The target is a STAS/SEC14 domain-containing protein from Balneolaceae, possibly a single domain of it. Its sequence is: MIEVNAHTNDDILAIKASGKLSKEDLDDLEPALNKFATASDDPHLIMILEDFGGWQDTAAFWKDLQLDAEYIGYFDRIAVVGDKKWQEWGTKLVDPITKEEMQFFPIDQAESAWEWLKQNHN

The site is mostly helical, with aromatic and aliphatic side chains lying among charged residues and bordering loops.

We start from a 93-residue minibinder, two helices joined by an acidic loop: RRRRRRRLRRELRLAALDALRRRMAPALASIFAAAVRIVAAALSDDDDDDDDDDDDDEDDVINPAFFFIKAYILRIIFREARRLFRRLERRRQ

Modelled complex:
Amino acid sequence: MIEVNAHTNDDILAIKASGKLSKEDLDDLEPALNKFATASDDPHLIMILEDFGGWQDTAAFWKDLQLDAEYIGYFDRIAVVGDKKWQEWGTKLVDPITKEEMQFFPIDQAESAWEWLKQNHN
Amino acid sequence: RRRRRRRLRRELRLAALDALRRRMAPALASIFAAAVRIVAAALSDDDDDDDDDDDDDEDDVINPAFFFIKAYILRIIFREARRLFRRLERRRQ
């Protein structure tokens, strides 16, 4: 399941991924990603992985990879909030193009992620 | 002016990603297929355990493996896009 909330006043897009993701979930996510990334001058992303169960099949995985490759570069800061240690190490491995401002936050520190994303507006 | 420079740099960054994605699409499919085989082989190579392993193996082994595969592919894409970004930036200067 994917839940999407746009916080336009803070230029933050919130995505919550839980359970196993389908290609349909990711296809439905894409219009919201595109709209937010192209409308905002300084967009930030928070990706919340709560009970994330992976991908239903290879089509879902491939779609997720496509979206990540297309849209990560639009965001100046990306917070990944998760409940597993391996999510932290995977987040660190990505190494974004122009900024290494992709940070992992444990799920019990989600408020720190929100505060970190809001600091950029000063 | 600072916002205009950010927009231009973002546009160059996105153009570099798009050009690279067009060149790397077949290679990405090959990398993904190879990674899926590595994970499948690791799961088949399980020893005889008496424990009550259920769907927990998927959450503890398969999901992390695919998460790392995605991150590694993105790392490769972004490193090559960074090289192209610098080339495009020099052409504009």
């Amino acid at each position: 399941m994917i839940e999407v909330n746009a916080h336009t006043n803070d230029d933050i897009l919130a995505i919550k991924a839980s359970g196993k993701l389908s290609k349909e979930d990711l296809d439905d996510l894409e219009p919201a990603l595109n709209k937010f990334a192209t409308a905002s001058d300084d967009p930030h992303l928070i990706m919340i992985l709560e009970d994330f169960g992976g991908w239903q099949d290879t089509a879902a995985f491939w779609k997720d990879l496509q979206l990540d490759a297309e849209y990560i570069g639009y965001f100046d800061r990306i917070a990944v909030v998760g409940d597993k240690k391996w999510q932290e190490w995977g987040t660190k491995l990505v190494d974004p193009i122009t900024k290494e401002e992709m940070q992992f936050f444990p799920i019990d520190q989600a408020e720190s992620a929100w505060e970190w994303l809001k600091q950029n507006h000063n | 002016r600072r916002r205009r420079r950010r927009r231009l740099r973002r546009e160059l960054r996105l153009a570099a990603l798009d050009a690279l994605r067009r060149r790397m699409a077949p290679a990405l499919a090959s990398i993904f297929a190879a990674a899926v085989r590595i994970v499948a082989a690791a799961l088949s190579d399980d020893d005889d355990d008496d424990d009550d392993d259920d769907d927990d193996d998927e959450d503890d082994v398969i999901n992390p493996a695919f998460f790392f595969i995605k991150a590694y592919i993105l790392r490769i894409i972004f490193r090559e896009a960074r090289r192209l970004f610098r080339r495009l930036e020099r052409r504009r200067q």

Every structure and binding outcome here comes from computation, not measurement. Each step makes swaps in the current lead, the best binder so far.

## Step 1: Positions 17 and 58

Do p.Leu17Pro and p.Glu58Phe improve, impair or maintain binding?

Result: They likely impair it. Originally, Leu17 grazes target Gly73 and Glu58 grazes target Lys20; the variant cannot be placed reliably. Proline may disrupt the first helix, though neither swap is tested alone.

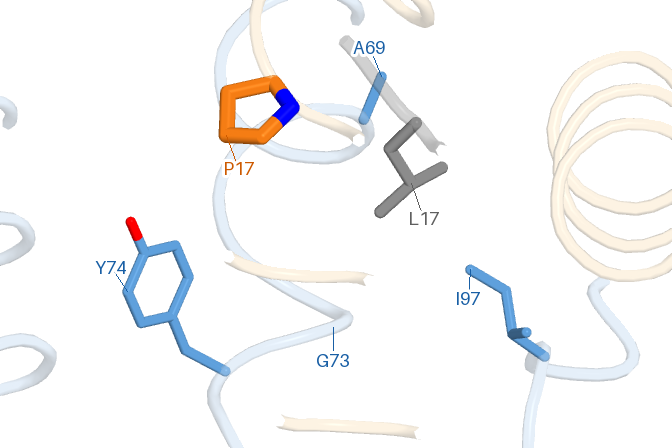
p.Leu17Pro overlaid on the earlier pose, with the old side chain gray, the new one orange, and target Ala69, Gly73 and Tyr74 blue. These views use one predicted model apiece and draw its polar contacts as dashes; the discussion ignores those that don't recur across predictions.

## Step 2: Position 67

Does p.Phe67Ala raise, lower or preserve binding?

Result: It is predicted to preserve it, and the lead stands. In the second helix, Phe67 contacts target Leu49, Trp55, Trp86, Gln87 and Gly90. Alanine, in a shifted pose, meets target Trp55 and Trp89, with a backbone hydrogen bond to the latter. The rearrangement may offset losing the ring.

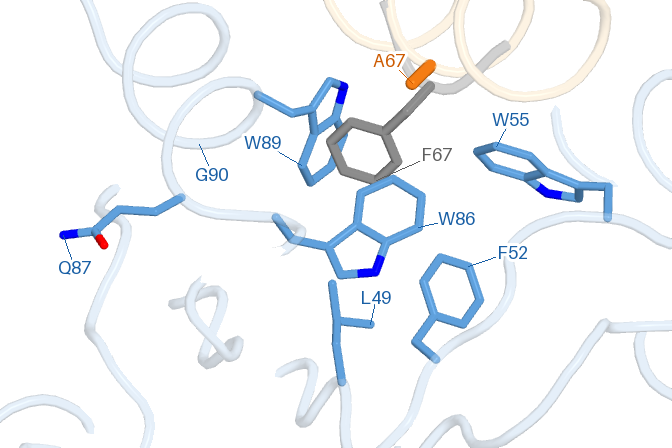
p.Phe67Ala with target Trp55, Trp86 and Trp89.

## Step 3: Position 64

What is the effect of p.Pro64Leu on binding?

Result: Positive in the prediction, and strongly so, making this the current lead. Pro64 rests against target Trp86; leucine meets target Trp89 as the pose shifts, and binder Arg3 and Arg6 gain hydrogen bonds to the target backbone. Leucine may steady the early second helix while offering the tryptophans more nonpolar surface.

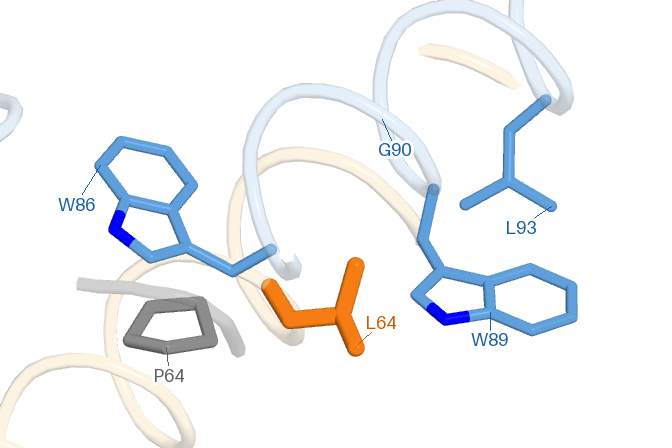
p.Pro64Leu with target Trp86 and Trp89.

## Step 4: Positions 13 and 17

Would you expect p.Arg13Tyr with p.Leu17Val to improve, impair or maintain binding?

Result: They likely impair it severely, leaving no dependable pose. In the lead, Arg13 hydrogen-bonds to the backbone of target Ala69 and Glu70, while Leu17 lies against target Leu65 and Gln66. Tyrosine lacks arginine's multiple hydrogen-bond donors, and valine is shorter and less suited to helices than leucine; either could matter.

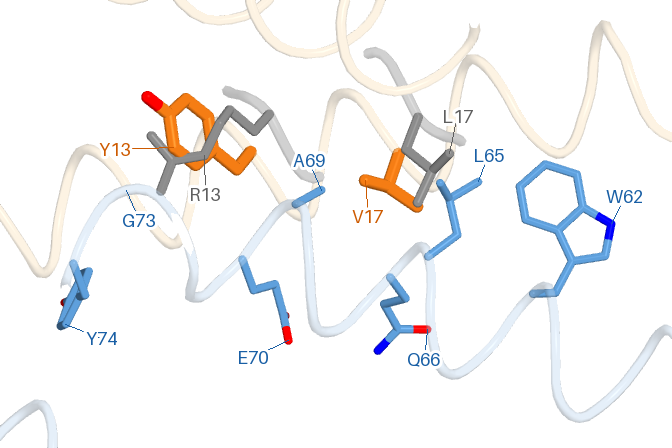
p.Arg13Tyr and p.Leu17Val with target Leu65, Gln66, Ala69 and Glu70.

## Step 5: Positions 10, 13, 60 and 66

Do p.Arg10Ile, p.Arg13Tyr, p.Asp60Glu and p.Phe66Tyr raise, lower or preserve binding?

Result: They sharply lower predicted binding, and placement becomes uncertain. In the lead, Arg10 contacts target Glu70, Tyr71 and Tyr74, Asp60 hydrogen-bonds to target Trp86, and Phe66 meets target Trp55 and Phe61. Another large loss involving Arg13 suggests its hydrogen bonds matter, without proving it.

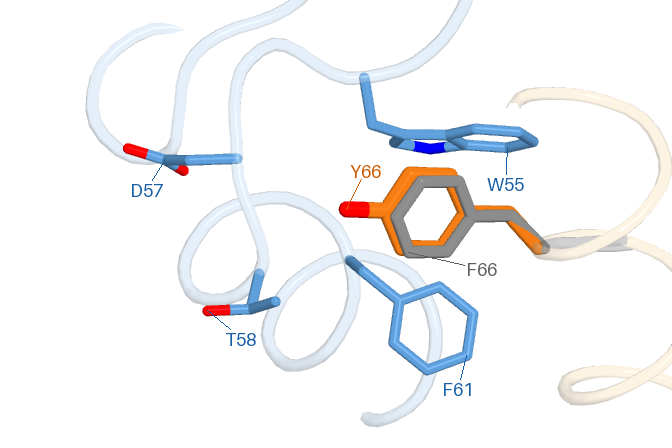
p.Phe66Tyr with target Trp55 and Phe61.

## Step 6: Positions 10, 67, 82 and 91

What is the effect of p.Arg10Ala, p.Phe67Ala, p.Arg82Glu and p.Arg91Ala?

Result: Positive, as modelled, and all four carry forward. Ala10 keeps contact with target Glu70 and Tyr74 but loses the hydrogen bond to target Tyr71, while binder Arg7 gains a salt bridge to target Glu70. Ala67 gives up most of the ring's packing, and positions 82 and 91 have no lasting contact before or after. No single swap can take the credit.

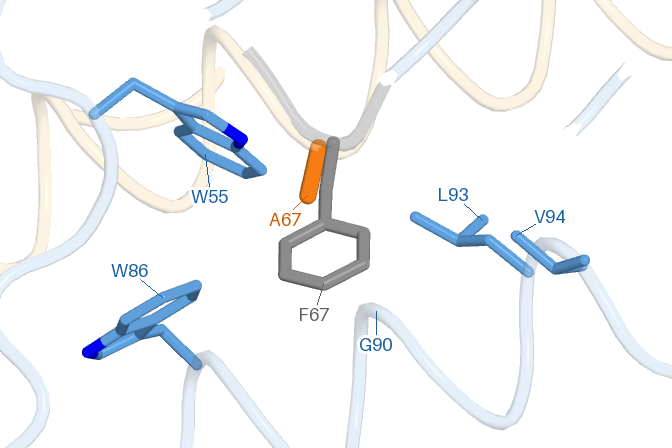
p.Phe67Ala with target Trp55, Trp86, Gly90 and Val94.

## Step 7: Positions 2, 71, 74 and 78

Do p.Arg2Glu, p.Ala71Tyr, p.Leu74Asn and p.Phe78Met improve, impair or maintain binding?

Result: They likely impair it greatly. Glu2 forfeits salt bridges to target Asp42 and Asp76. Leu74 packs against target Leu65, Asp68, Ala69, Val94 and Ile97, whereas polar asparagine only skims the first two. Met78 keeps target Ile72 but loses Ile97 and Thr98. Tyr71 adds target Ile97, apparently too little to repay the lost packing and charge pairing.

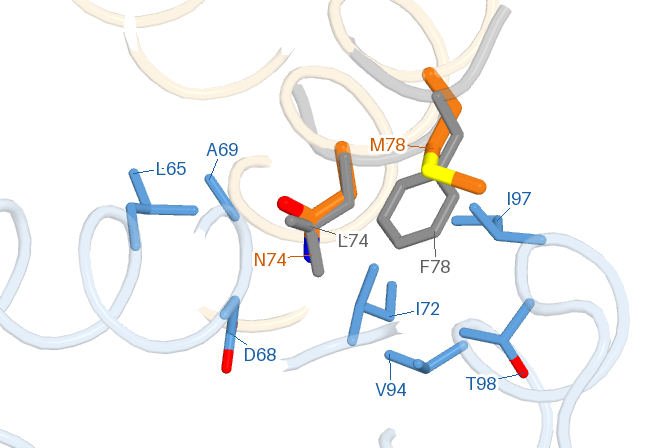
p.Leu74Asn and p.Phe78Met with target Leu65, Ile72 and Ile97.

## Step 8: Positions 60 and 63

Will p.Asp60Gln and p.Asn63His raise, lower or preserve binding?

Result: They are predicted to lower it. Both original residues lean on target Trp86, and neither replacement does. Gln60 merely brushes target Lys85, while His63 keeps the hydrogen bond to target Gly53's backbone and settles against Gly53 and Gly54. Shorter polar side chains may fit better beside the tryptophan.

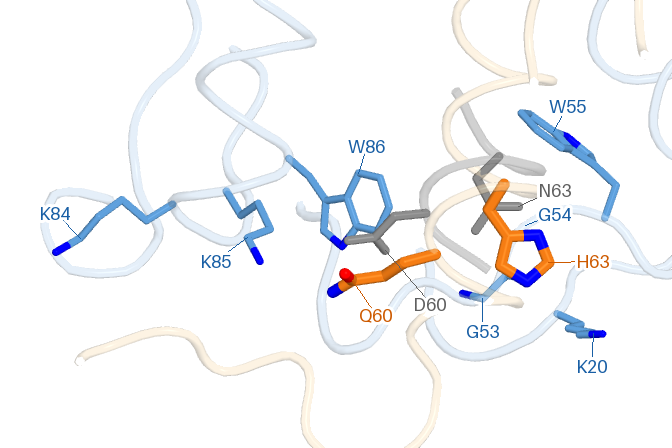
p.Asp60Gln and p.Asn63His with target Gly53, Lys85 and Trp86.

## Step 9: Position 75

What does p.Arg75Gly do to binding?

Result: Neutral, by prediction, so the lead stays. Arginine lies against target Ile97, which glycine hardly reaches. That contact appears to contribute little.

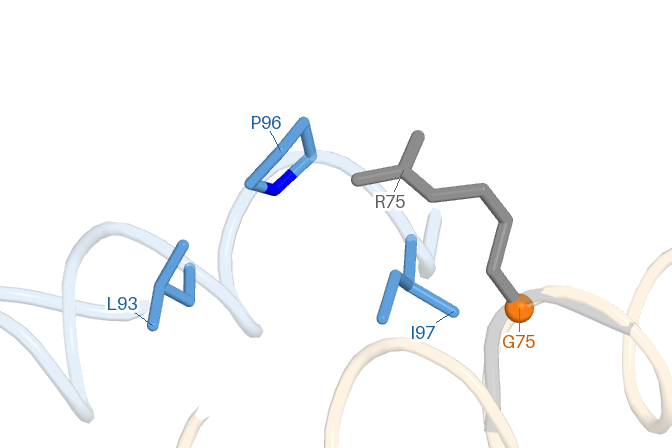
p.Arg75Gly with target Leu93, Pro96 and Ile97.

## Step 10: Positions 6 and 31

Do p.Arg6Lys and p.Ile31Arg improve, impair or maintain binding?

Result: They likely impair it. Arg6 hydrogen-bonds to the backbone of target Asp41 and Tyr74; lysine retains only the Tyr74 interactions. Position 31 has no persistent target contact in either form, though binder Asp60, Ile69 and Ile73 lose contacts with target aromatics.

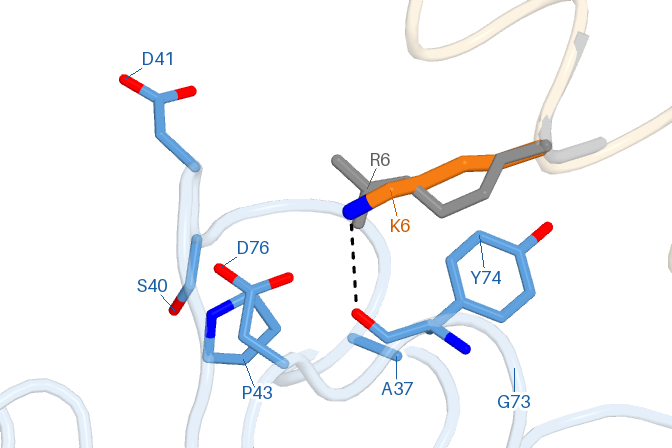
p.Arg6Lys with target Asp41, Tyr74 and Asp76.

## Step 11: Position 6

Does p.Arg6Lys alone raise, lower or preserve binding?

Result: It preserves modelled binding, and the lead keeps arginine. Lysine still rests on target Tyr74 but makes neither backbone hydrogen bond. This points to p.Ile31Arg, alone or in combination, in the previous loss, perhaps because its charge disturbs the binder's own packing.

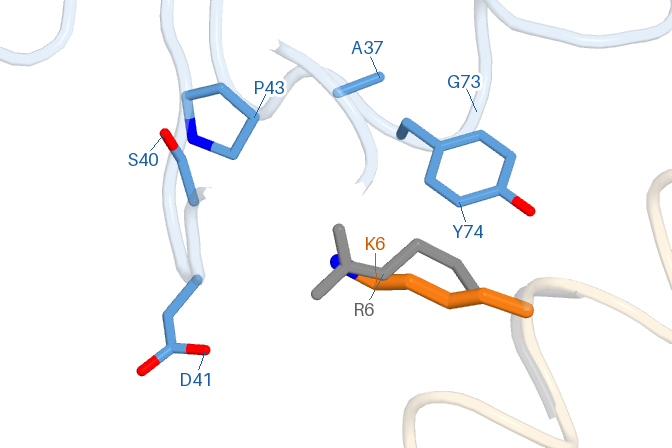
p.Arg6Lys with target Asp41 and Tyr74.

## Step 12: Position 64

Which word describes the effect of p.Leu64Asp?

Result: Negative, as computed. Aspartate contacts target Trp86 as leucine does, but binder Asp60 loses its contact with that ring. A carboxylate is costly to shield from water, so it probably suits this aromatic patch less well.

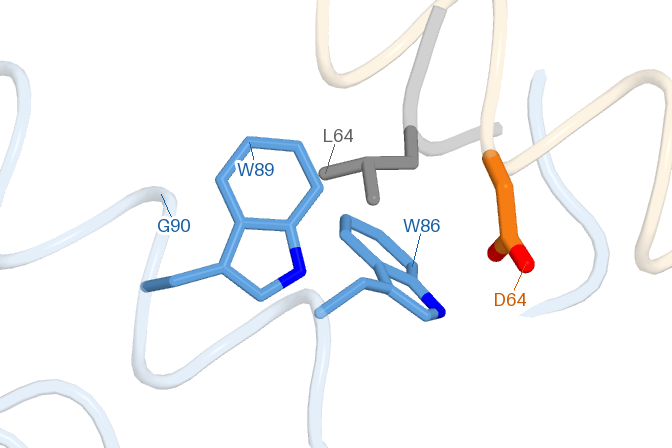
p.Leu64Asp with target Trp86 and Trp89.

## Step 13: Positions 21, 64, 71 and 75

Would p.Arg21Ala, p.Leu64Met, p.Ala71Ile and p.Arg75Glu improve, impair or maintain binding?

Result: They likely impair it. Positions 21, 64 and 75 keep their respective target partners, Trp62, Trp86 and Ile97, and Ile71 extends from target Leu93 to Gly90 and Val94. Those contacts do not explain the decline, though packing lost by binder Asp60, Ile73 and Leu74 might.

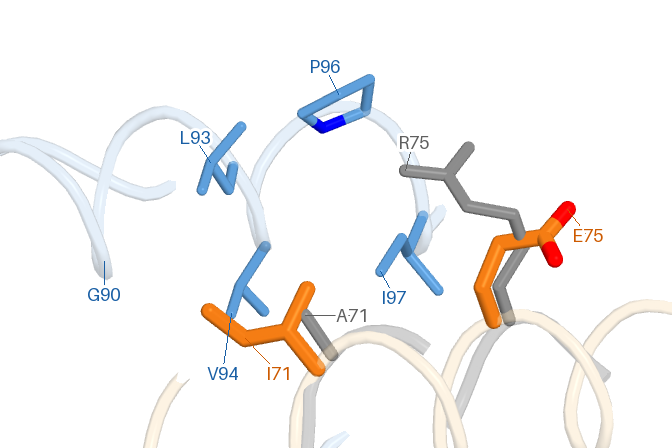
p.Ala71Ile and p.Arg75Glu with target Leu93, Val94 and Ile97.

## Step 14: Positions 17 and 71

Do p.Leu17Phe and p.Ala71Phe raise, lower or preserve binding?

Result: They are expected to preserve it, and neither is kept. Phe17 meets target Trp62, Leu65 and Gln66, just as leucine does. Phe71 adds target Gly90, Val94 and Ile97, but binder Arg7, Ile73 and Leu74 lose contacts, so gains and losses may cancel.

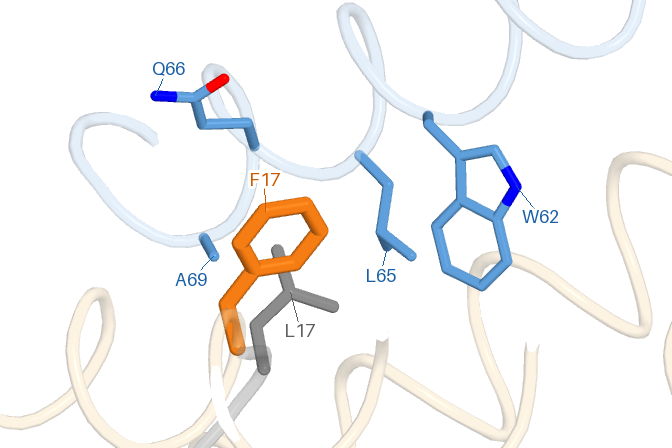
p.Leu17Phe with target Trp62, Leu65 and Gln66.

## Step 15: Positions 32 and 77

What is the effect of p.Phe32Leu with p.Ile77Val?

Result: Positive, by prediction, and both join the current lead. Position 32 has no consistent target contact in either design, and position 77 only grazes target Ala69. Elsewhere, binder Leu14 and Leu28 gain packing against target Gln66 and Thr58, respectively. Smaller side chains may let the helices settle differently.

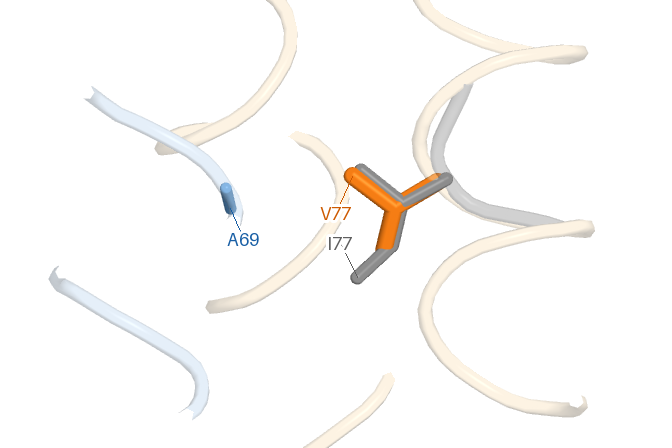
p.Ile77Val with target Ala69.

## Step 16: Positions 25 and 56

Do p.Ala25Gly and p.Asp56Met improve, impair or maintain binding?

Result: They likely improve it, and both carry forward. Neither old residue steadily engages the target. Now Gly25 brushes target Trp62, and Met56 in the loop packs against target Lys85. Methionine may suit that lysine's hydrocarbon stem, but the two contributions are not separated.

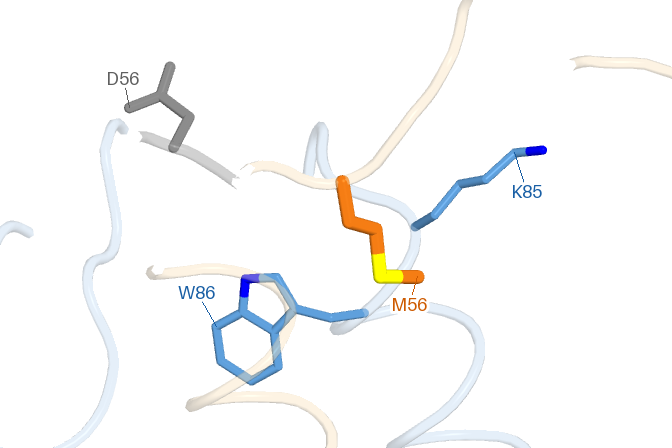
p.Asp56Met with target Lys85 and Trp86, the old binder overlaid on the new pose.

## Step 17: Positions 53 and 59

Will p.Asp53Val and p.Asp59Glu raise, lower or preserve binding?

Result: They preserve predicted binding, leaving the lead unchanged. Loop position 53 stays disengaged, while Glu59 forms a salt bridge to target Lys20 that the shorter aspartate lacks. Competition from water may limit its value.

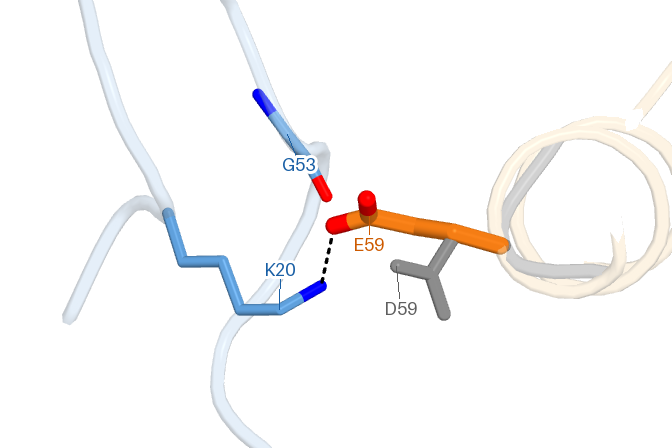
p.Asp59Glu with target Lys20 and Gly53.

## What the predictions favor

The best design comes from step 16, with a confidently modelled interface and far better predicted binding than the start. It carries p.Arg10Ala, p.Ala25Gly, p.Phe32Leu, p.Asp56Met, p.Pro64Leu, p.Phe67Ala, p.Ile77Val, p.Arg82Glu and p.Arg91Ala.

Its sequence is: RRRRRRRLRAELRLAALDALRRRMGPALASILAAAVRIVAAALSDDDDDDDDDDDMDEDDVINLAFAFIKAYILRIVFREAERLFRRLERARQ

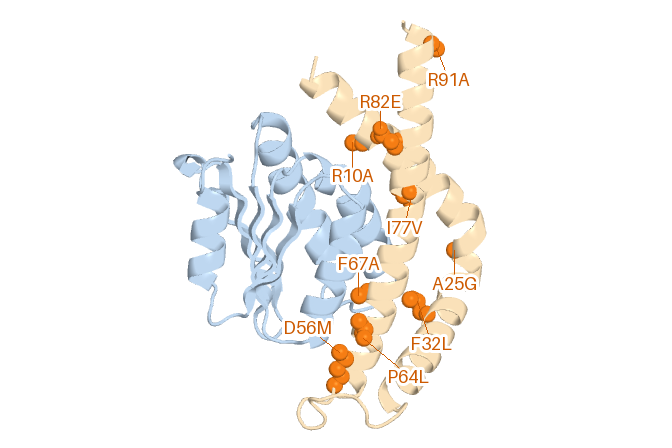
The final complex, with the target pale blue, the binder pale orange and side chains that differ from the start as orange spheres.

The predictions most clearly favor leucine over proline or aspartate at binder position 64, against target Trp86 and Trp89. Combined swaps suggest keeping the short, polar Asp60 and Asn63 nearby, and hydrophobic Leu74 and Phe78 facing target Leu65, Ile72 and Ile97. Binder Phe66 covers target Trp55 and Phe61, and Lys70 pairs with target Asp64 and Asp68, though neither is tested alone.

Along the first helix, the models appear to favor Arg2 beside the target's acidic loop, Arg13 bonding to its backbone, and leucine or phenylalanine at 17. Binder positions 6, 67 and 75 tolerate lysine, alanine and glycine, respectively, while extra bulk at 71 shows no benefit. With the caution due to grouped swaps, the predictions argue against tyrosine at 13, proline or valine at 17, arginine at 31 and a polar side chain such as asparagine at 74.